# Editing a minibinder against the general stress protein CsbD

The binder covers a surface of CsbD, a general stress protein from Bacteroidota, formed by two helical stretches and their adjoining loops. Lysines and other polar residues mix here with a few nonpolar side chains and glycines.

Target sequence: MQSVPRAQNKVNIPFKVVGNWDVQSKTLKEKFSQLTDADLKFETGKEEELLKRVETRLNKKREEVINIIQKGQPKV

Starting minibinder, 69 residues: SSEEEEEEERATEIALRYWSYVENGTMTTRDAIRRANRATGGRNPETIAQVFAIMAGMDYDEALAIILS

A model of the two together, with the target as the first chain:
């Protein structure tokens, strides 16, 4: 009957940073002035560390931070 | 390259300037996106889309579609 899975891939897909992070991080600092360069420092493969810093700085849940960052991400 | 980085930074600053017009109520988001793209000579559509997606809370693909339409 319902063979269509819920959007599990959207919920369970590992978070990845794509696109121009220099542009994105500068923009995020403009929108959320409490963010620092250290909060937004990113190296490929260290998405979880980035997320934890932003979660702590903004006092927001992981999914909320992912949503904020993903808005500036090109989709595949 | 340093020149590409400077161009991207300039495009980011232009996009943020047009966003400020949206924030103060003098321009629609759609107009701001299109004008920012024109001001950068159409060279930086992905940069414009990234800035507006973050600032306006819209999806990147939506912002890019406004430029490409």
């Amino acid at each position: 009957m319902q063979s269509v899975p819920r959007a599990q891939n959207k919920v369970n897909i590992p978070f990845k940073v794509v696109g121009n992070w220099d542009v994105q991080s500068k923009t995020l600092k403009e929108k959320f002035s409490q963010l620092t360069d250290a909060d937004l420092k990113f190296e490929t493969g260290k998405e979880e560390e980035l997320l934890k810093r932003v979660e702590t700085r903004l006092n927001k849940k992981r999914e909320e931070v992912i949503n904020i960052i993903q808005k500036g991400q090109p989709k595949v | 390259s340093s020149e590409e980085e400077e161009e991207e930074e300039r495009a980011t600053e232009i996009a943020l300037r047009y966003w400020s017009y949206v924030e103060n109520g003098t321009m629609t988001t759609r107009d701001a996106i299109r004008r920012a793209n024109r001001a950068t000579g159409g060279r930086n559509p992905e940069t414009i889309a990234q800035v507006f997606a973050i600032m306006a809370g819209m999806d990147y693909d939506e912002a890019l579609a406004i430029i490409l339409s």

All structures and outcomes here come from computation, with no experimental measurement. Each trial is applied to the working design, meaning the best design so far, and is compared with it.

## 1. I54E, D59N and Y60D

Binder I54, on helix 3, packs against target Q24, T27, L28 and G72. Loop residue D59 forms a salt bridge with target K75, while Y60, on helix 4, rests on target Q73 and P74 and shares a backbone hydrogen bond with K71.

The model estimates that these edits greatly diminish binding. No reliable bound arrangement emerges. Burying a charge at 54 and removing the ring at 60 are both plausible causes, and none of the edits is kept.

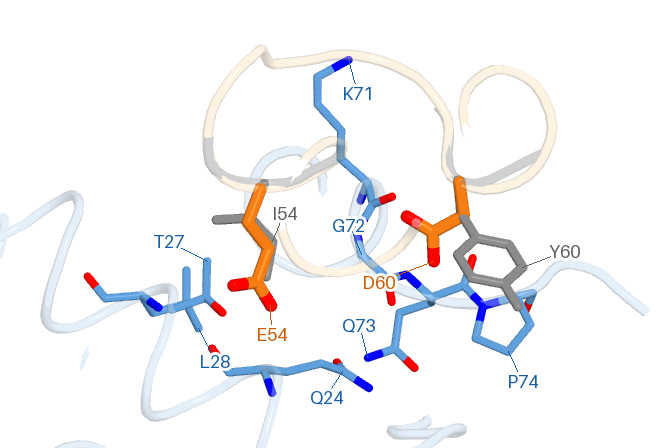
I54E and Y60D laid onto the earlier pose, with old side chains gray, new ones orange and target residues, including T27, L28 and P74, blue. These views use one predicted model apiece and draw its polar contacts as dashes; the text follows the consensus of the predictions, so the two can differ.

## 2. E8R, T47N and I54M

On binder helix 1, E8 only grazes target N20 and V23. On helix 3, T47 touches target V23, and I54 sits among target Q24, T27, L28 and G72.

Against the working design, this combination likely loses on binding. R8 pairs with target D22, and N47 and M54 keep the old partners, but binder Q50 loses its hydrogen bonds and V51 leaves target T27. Flexible methionine may fit less well than branched isoleucine, although its effect is not isolated.

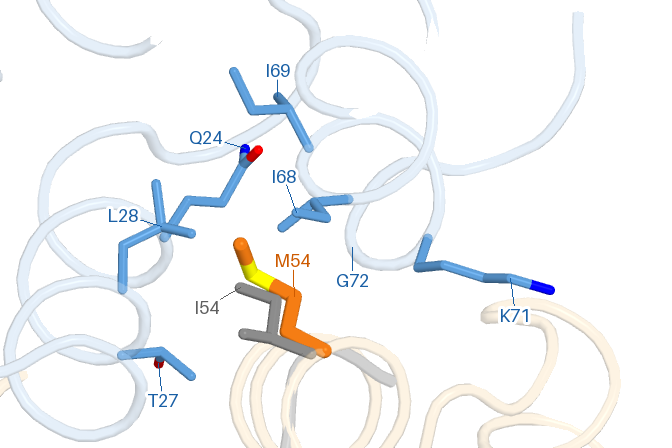
I54M among target Q24, T27, L28 and G72.

## 3. S20R, Q50M and D61E

Binder S20, on helix 1, has no steady partner. Q50, on helix 3, hydrogen bonds to target Q24 and the backbone of N20, and D61, on helix 4, lies against target K75.

This variant's predicted binding is stronger than that of the working design, so all three edits carry forward. R20 forms a salt bridge with target E30, M50 spreads over target G19, N20, V23 and Q24, and E61 adds a hydrogen bond to the target's K75 backbone. Exposed hydrogen bonds compete with water, so trading them for broader packing at 50 may pay off, but any of the edits could contribute.

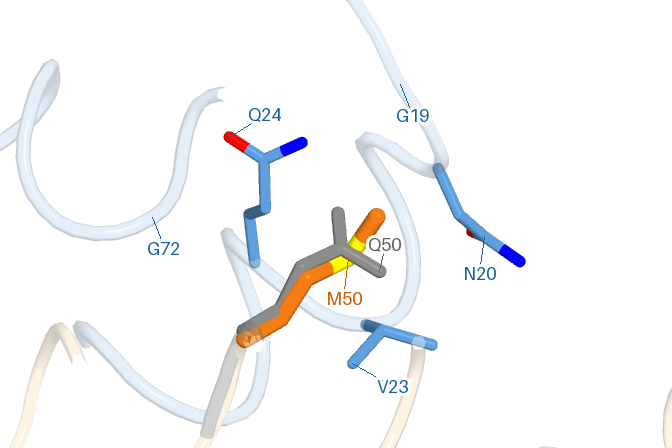
Q50M beside target G19, N20, V23 and Q24.

## 4. I54H

Binder I54 fills the space between target Q24, T27, L28 and G72. With histidine there, binding is expected to drop sharply.

H54 keeps those neighbours and even adds hydrogen bonds to the target backbone at I69 and G72. These probably fail to repay the cost of burying a polar ring in a site suited to an aliphatic side chain.

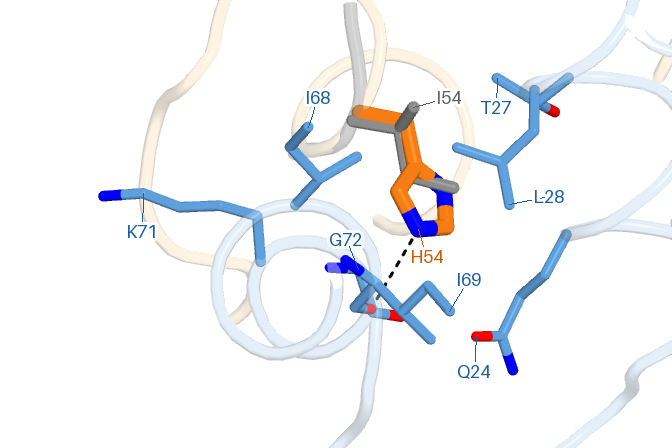
I54H surrounded by target Q24, T27, L28, I69 and G72.

## 5. A53E

Binder A53, on helix 3, makes only glancing contact with target K71 and G72. The A53E edit badly hurts predicted binding.

The model cannot place this variant with confidence. A glutamate near a lysine looks attractive, but there may be too little room for it: target G72 has no side chain, which lets a helix approach very closely.

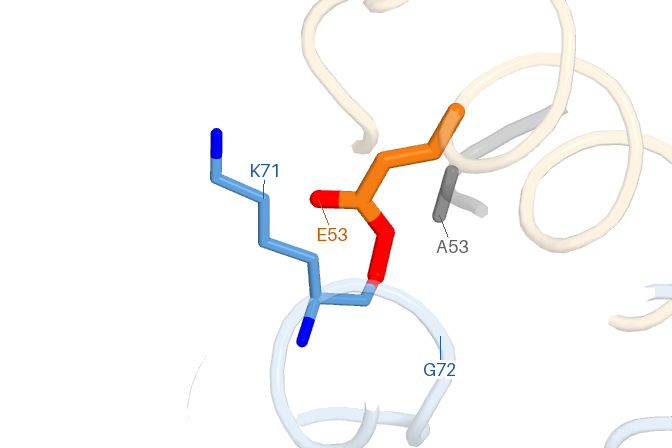
A53E next to target K71 and G72.

## 6. A53F

The same binder alanine, close to target K71 and G72, now becomes phenylalanine. The model estimates a large loss of binding.

Again there is no trustworthy pose. Since a charged and a hydrophobic replacement both fail, size is the likely shared problem.

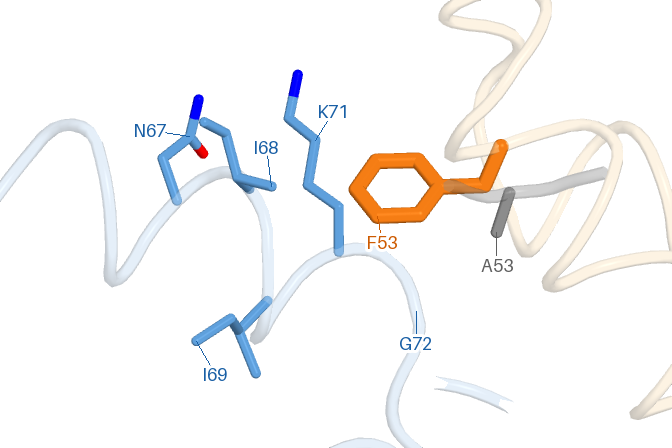
A53F near target N67, I68, I69, K71 and G72.

## 7. M55D, M58E and Y60N

Binder M55, on helix 3, lies across target T27, E30 and K31. Loop residue M58 brushes target K71, and Y60 covers target Q73 and P74.

This set likely loses to the working design by a wide margin. The binder shifts: D55 meets target F32 and I68, E58 has no steady partner, N60 hardly reaches the target, and M50 leaves target G19 and N20. Replacing large, mostly nonpolar side chains with polar ones probably removes packing that holds the binder in register.

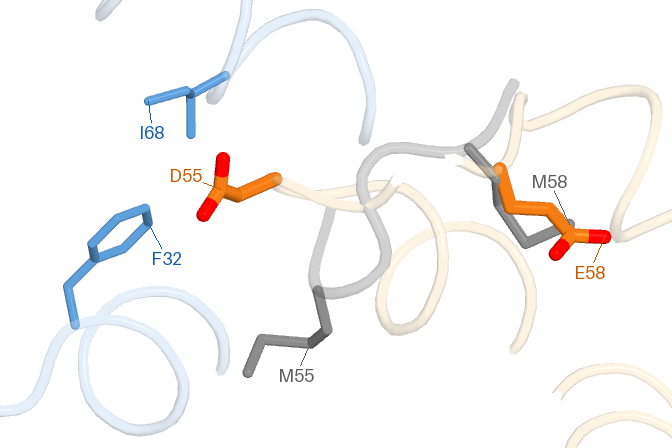
M55D and M58E with target F32 and I68, the old binder laid onto the new pose.

## 8. T12Q

Binder T12, on helix 1, leans on target K26. Computed binding for T12Q is far weaker than for the working design.

Q12 hydrogen bonds to target T27 and the backbone of V23. Meanwhile, binder T47 loses target V23, and M50 trades target G19 and N20 for T27 and G72. The longer side chain seems to gain its bonds at the expense of helix 3's fit.

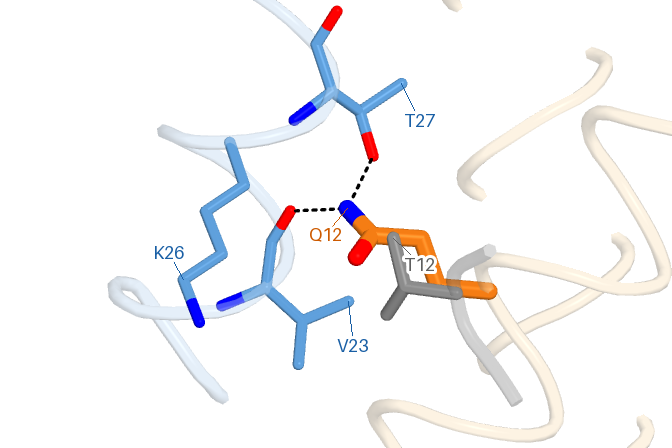
T12Q facing target V23, K26 and T27.

## 9. E9R, M50Q and G57D

Binder E9, on helix 1, forms a salt bridge with target K26. M50 covers target G19, N20, V23 and Q24, and loop residue G57 skims target K31 and K71.

With these edits applied, binding is predicted to go down. D57 gains a salt bridge to target K71, but R9 loses the one to K26, and Q50 packs only against V23. The lost charge pair and smaller packing surface plausibly outweigh the gain.

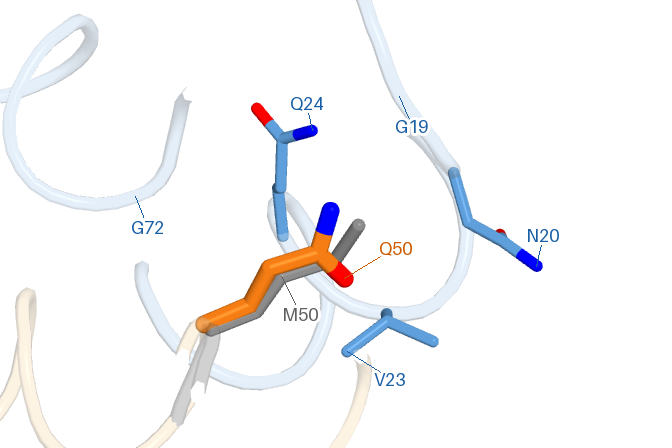
M50Q alongside target G19, N20, V23 and Q24.

## 10. D59Y

Binder D59, in the loop before helix 4, pairs with target K75. The D59Y edit helps predicted binding and joins the working design.

Y59 gives up the salt bridge and lies against target K71. Binder M50 also reaches target P74, and E8 hydrogen bonds to target N20. Lysine's long hydrocarbon stem makes a good surface for an aromatic ring, which may be worth more here than an exposed charge pair.

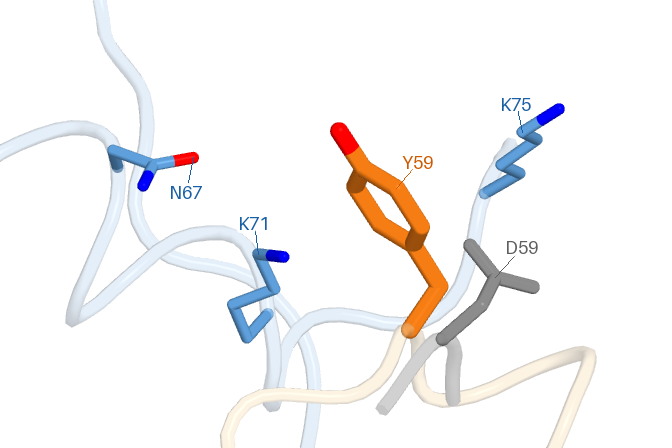
D59Y with target N67, K71 and K75.

## 11. E4R

Binder E4, early in helix 1, makes no lasting contact with the target. The model estimates that E4R leaves binding about the same.

R4 finds no partner either, so the charge reversal is probably too distant to matter. The working design keeps E4.

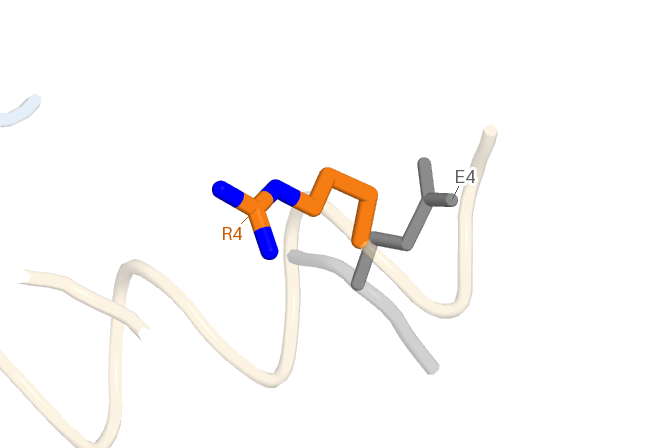
E4R, with no target residue close enough to draw.

## 12. N44A

Binder N44 sits in the loop before helix 3, without a steady target partner. Against the working design, N44A likely ties on binding.

Alanine also stays clear of the target, suggesting that this side chain matters little to the interface. Binder M55 picks up contact with target E30 to no evident benefit, and N44 stays.

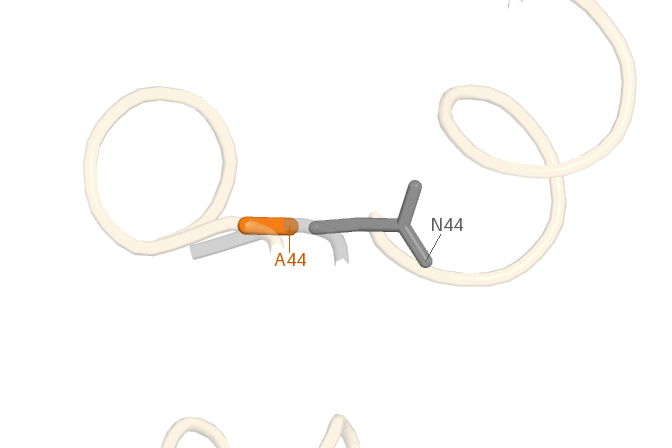
N44A, with no target residue within drawing range.

## 13. E13F, A53G and Y60F

Binder E13, on helix 1, forms a salt bridge with target K26, and A53 grazes target K71 and G72. Y60 covers target G72, Q73 and P74 and bonds to the K71 backbone.

This variant's modelled binding is on par with the working design, and it is not adopted. F13 has no steady contact, G53 remains near target K71, and F60 keeps the backbone bond and most of the packing. Unless opposing effects cancel, the binder can spare both the E13 salt bridge and the Y60 hydroxyl.

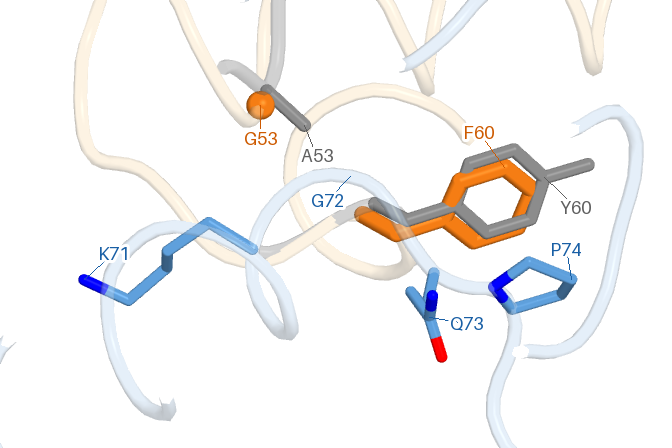
Y60F and A53G beside target K71, G72, Q73 and P74.

## 14. E8K

Binder E8 hydrogen bonds to target N20. With lysine in its place, binding is expected to stay roughly flat.

K8 only brushes target N20 and V23. The lost hydrogen bond is probably peripheral and worth little. E8 remains in the working design.

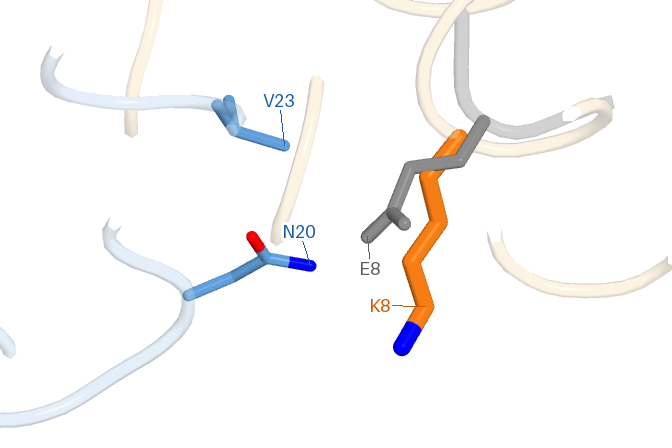
E8K near target N20 and V23.

## 15. M50R, A53W and Y59D

Binder M50 spans target G19, N20, V23, Q24 and P74. A53 sits by target K71 and G72, and Y59 rests on that same lysine.

Together, the edits severely hurt predicted binding, and no dependable complex forms in the model. Tryptophan at 53 fits the crowding suspected earlier, but adding a charge at 50 and undoing D59Y may also contribute.

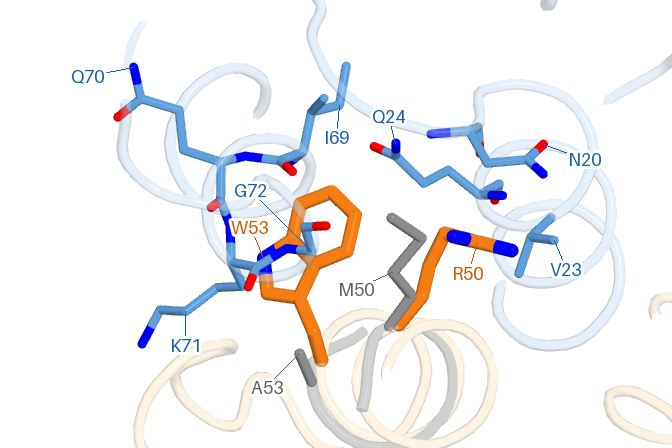
M50R and A53W laid onto the earlier pose, near target N20, V23, Q24, K71 and G72.

## 16. Y60T

Binder Y60 lies over target G72, Q73 and P74, its backbone bonded to that of K71. The model estimates that Y60T greatly weakens binding.

T60 retains only the contact with target G72, and binder M50 loses target G19 and P74. Given that phenylalanine is tolerated in trial 13, the ring is probably what counts. Aromatic rings stack well on proline, and threonine offers no comparable surface.

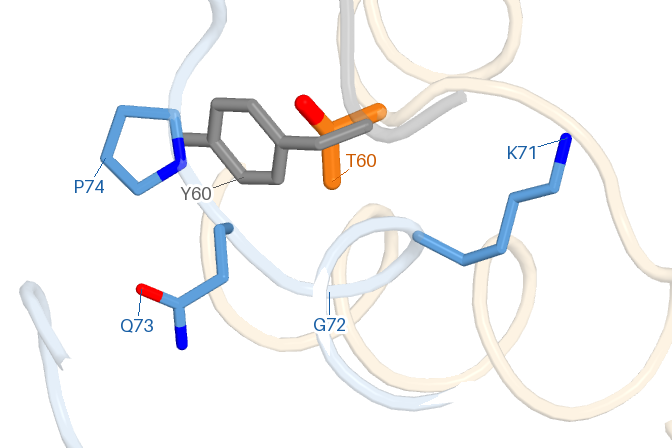
Y60T against target K71, G72, Q73 and P74.

## 17. E9P

Binder E9 pairs with target K26 from within helix 1. Against the working design, E9P likely loses on binding.

P9 scarcely reaches that lysine. Both variants that remove this salt bridge fare worse, which suggests it is useful, though proline may also distort the helix.

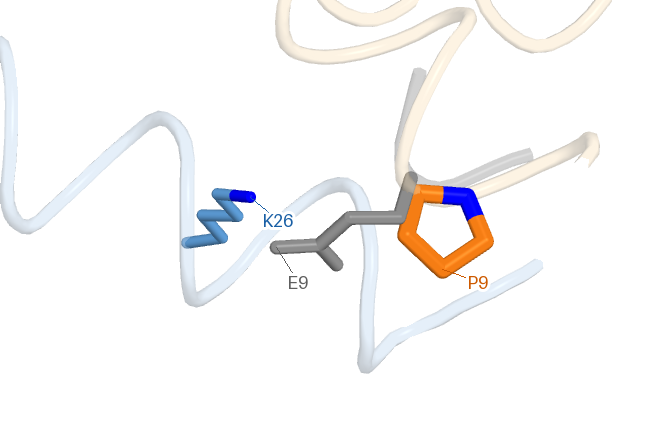
E9P opposite target K26.

## The final design and what the target wants

The best design overall comes from trial 10 and carries S20R, Q50M, D59Y and D61E. Its modelled interface is confident, and its predicted binding is far better than that of the starting design.

Final sequence: SSEEEEEEERATEIALRYWRYVENGTMTTRDAIRRANRATGGRNPETIAMVFAIMAGMYYEEALAIILS

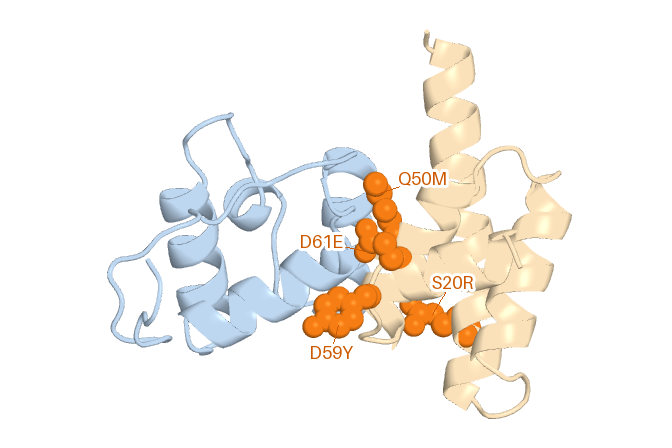
The final complex, with the target pale blue, the binder pale orange and the side chains changed by S20R, Q50M, D59Y and D61E as orange spheres.

The predictions favor a closely fitting, nonpolar face on binder helix 3: isoleucine at 54 against target T27 and L28, a very small residue at 53 and, on evidence from combined edits, methionines at 50 and 55. They also favor aromatic rings at binder 59, against target K71, and at 60, over target Q73 and P74.

Around this core, the favored design keeps a compact threonine at 12 and glutamate at 9 for target K26. Binder R20 and E61 suit target E30 and K75, although neither is tested alone. Binder positions 4, 8 and 44 appear tolerant.

The edits to avoid are those that add bulk at 53, put a polar residue at 54, remove the ring at 60, lengthen the side chain at 12 or place proline at 9. On this surface, new hydrogen bonds and salt bridges do not appear to make up for disturbed packing.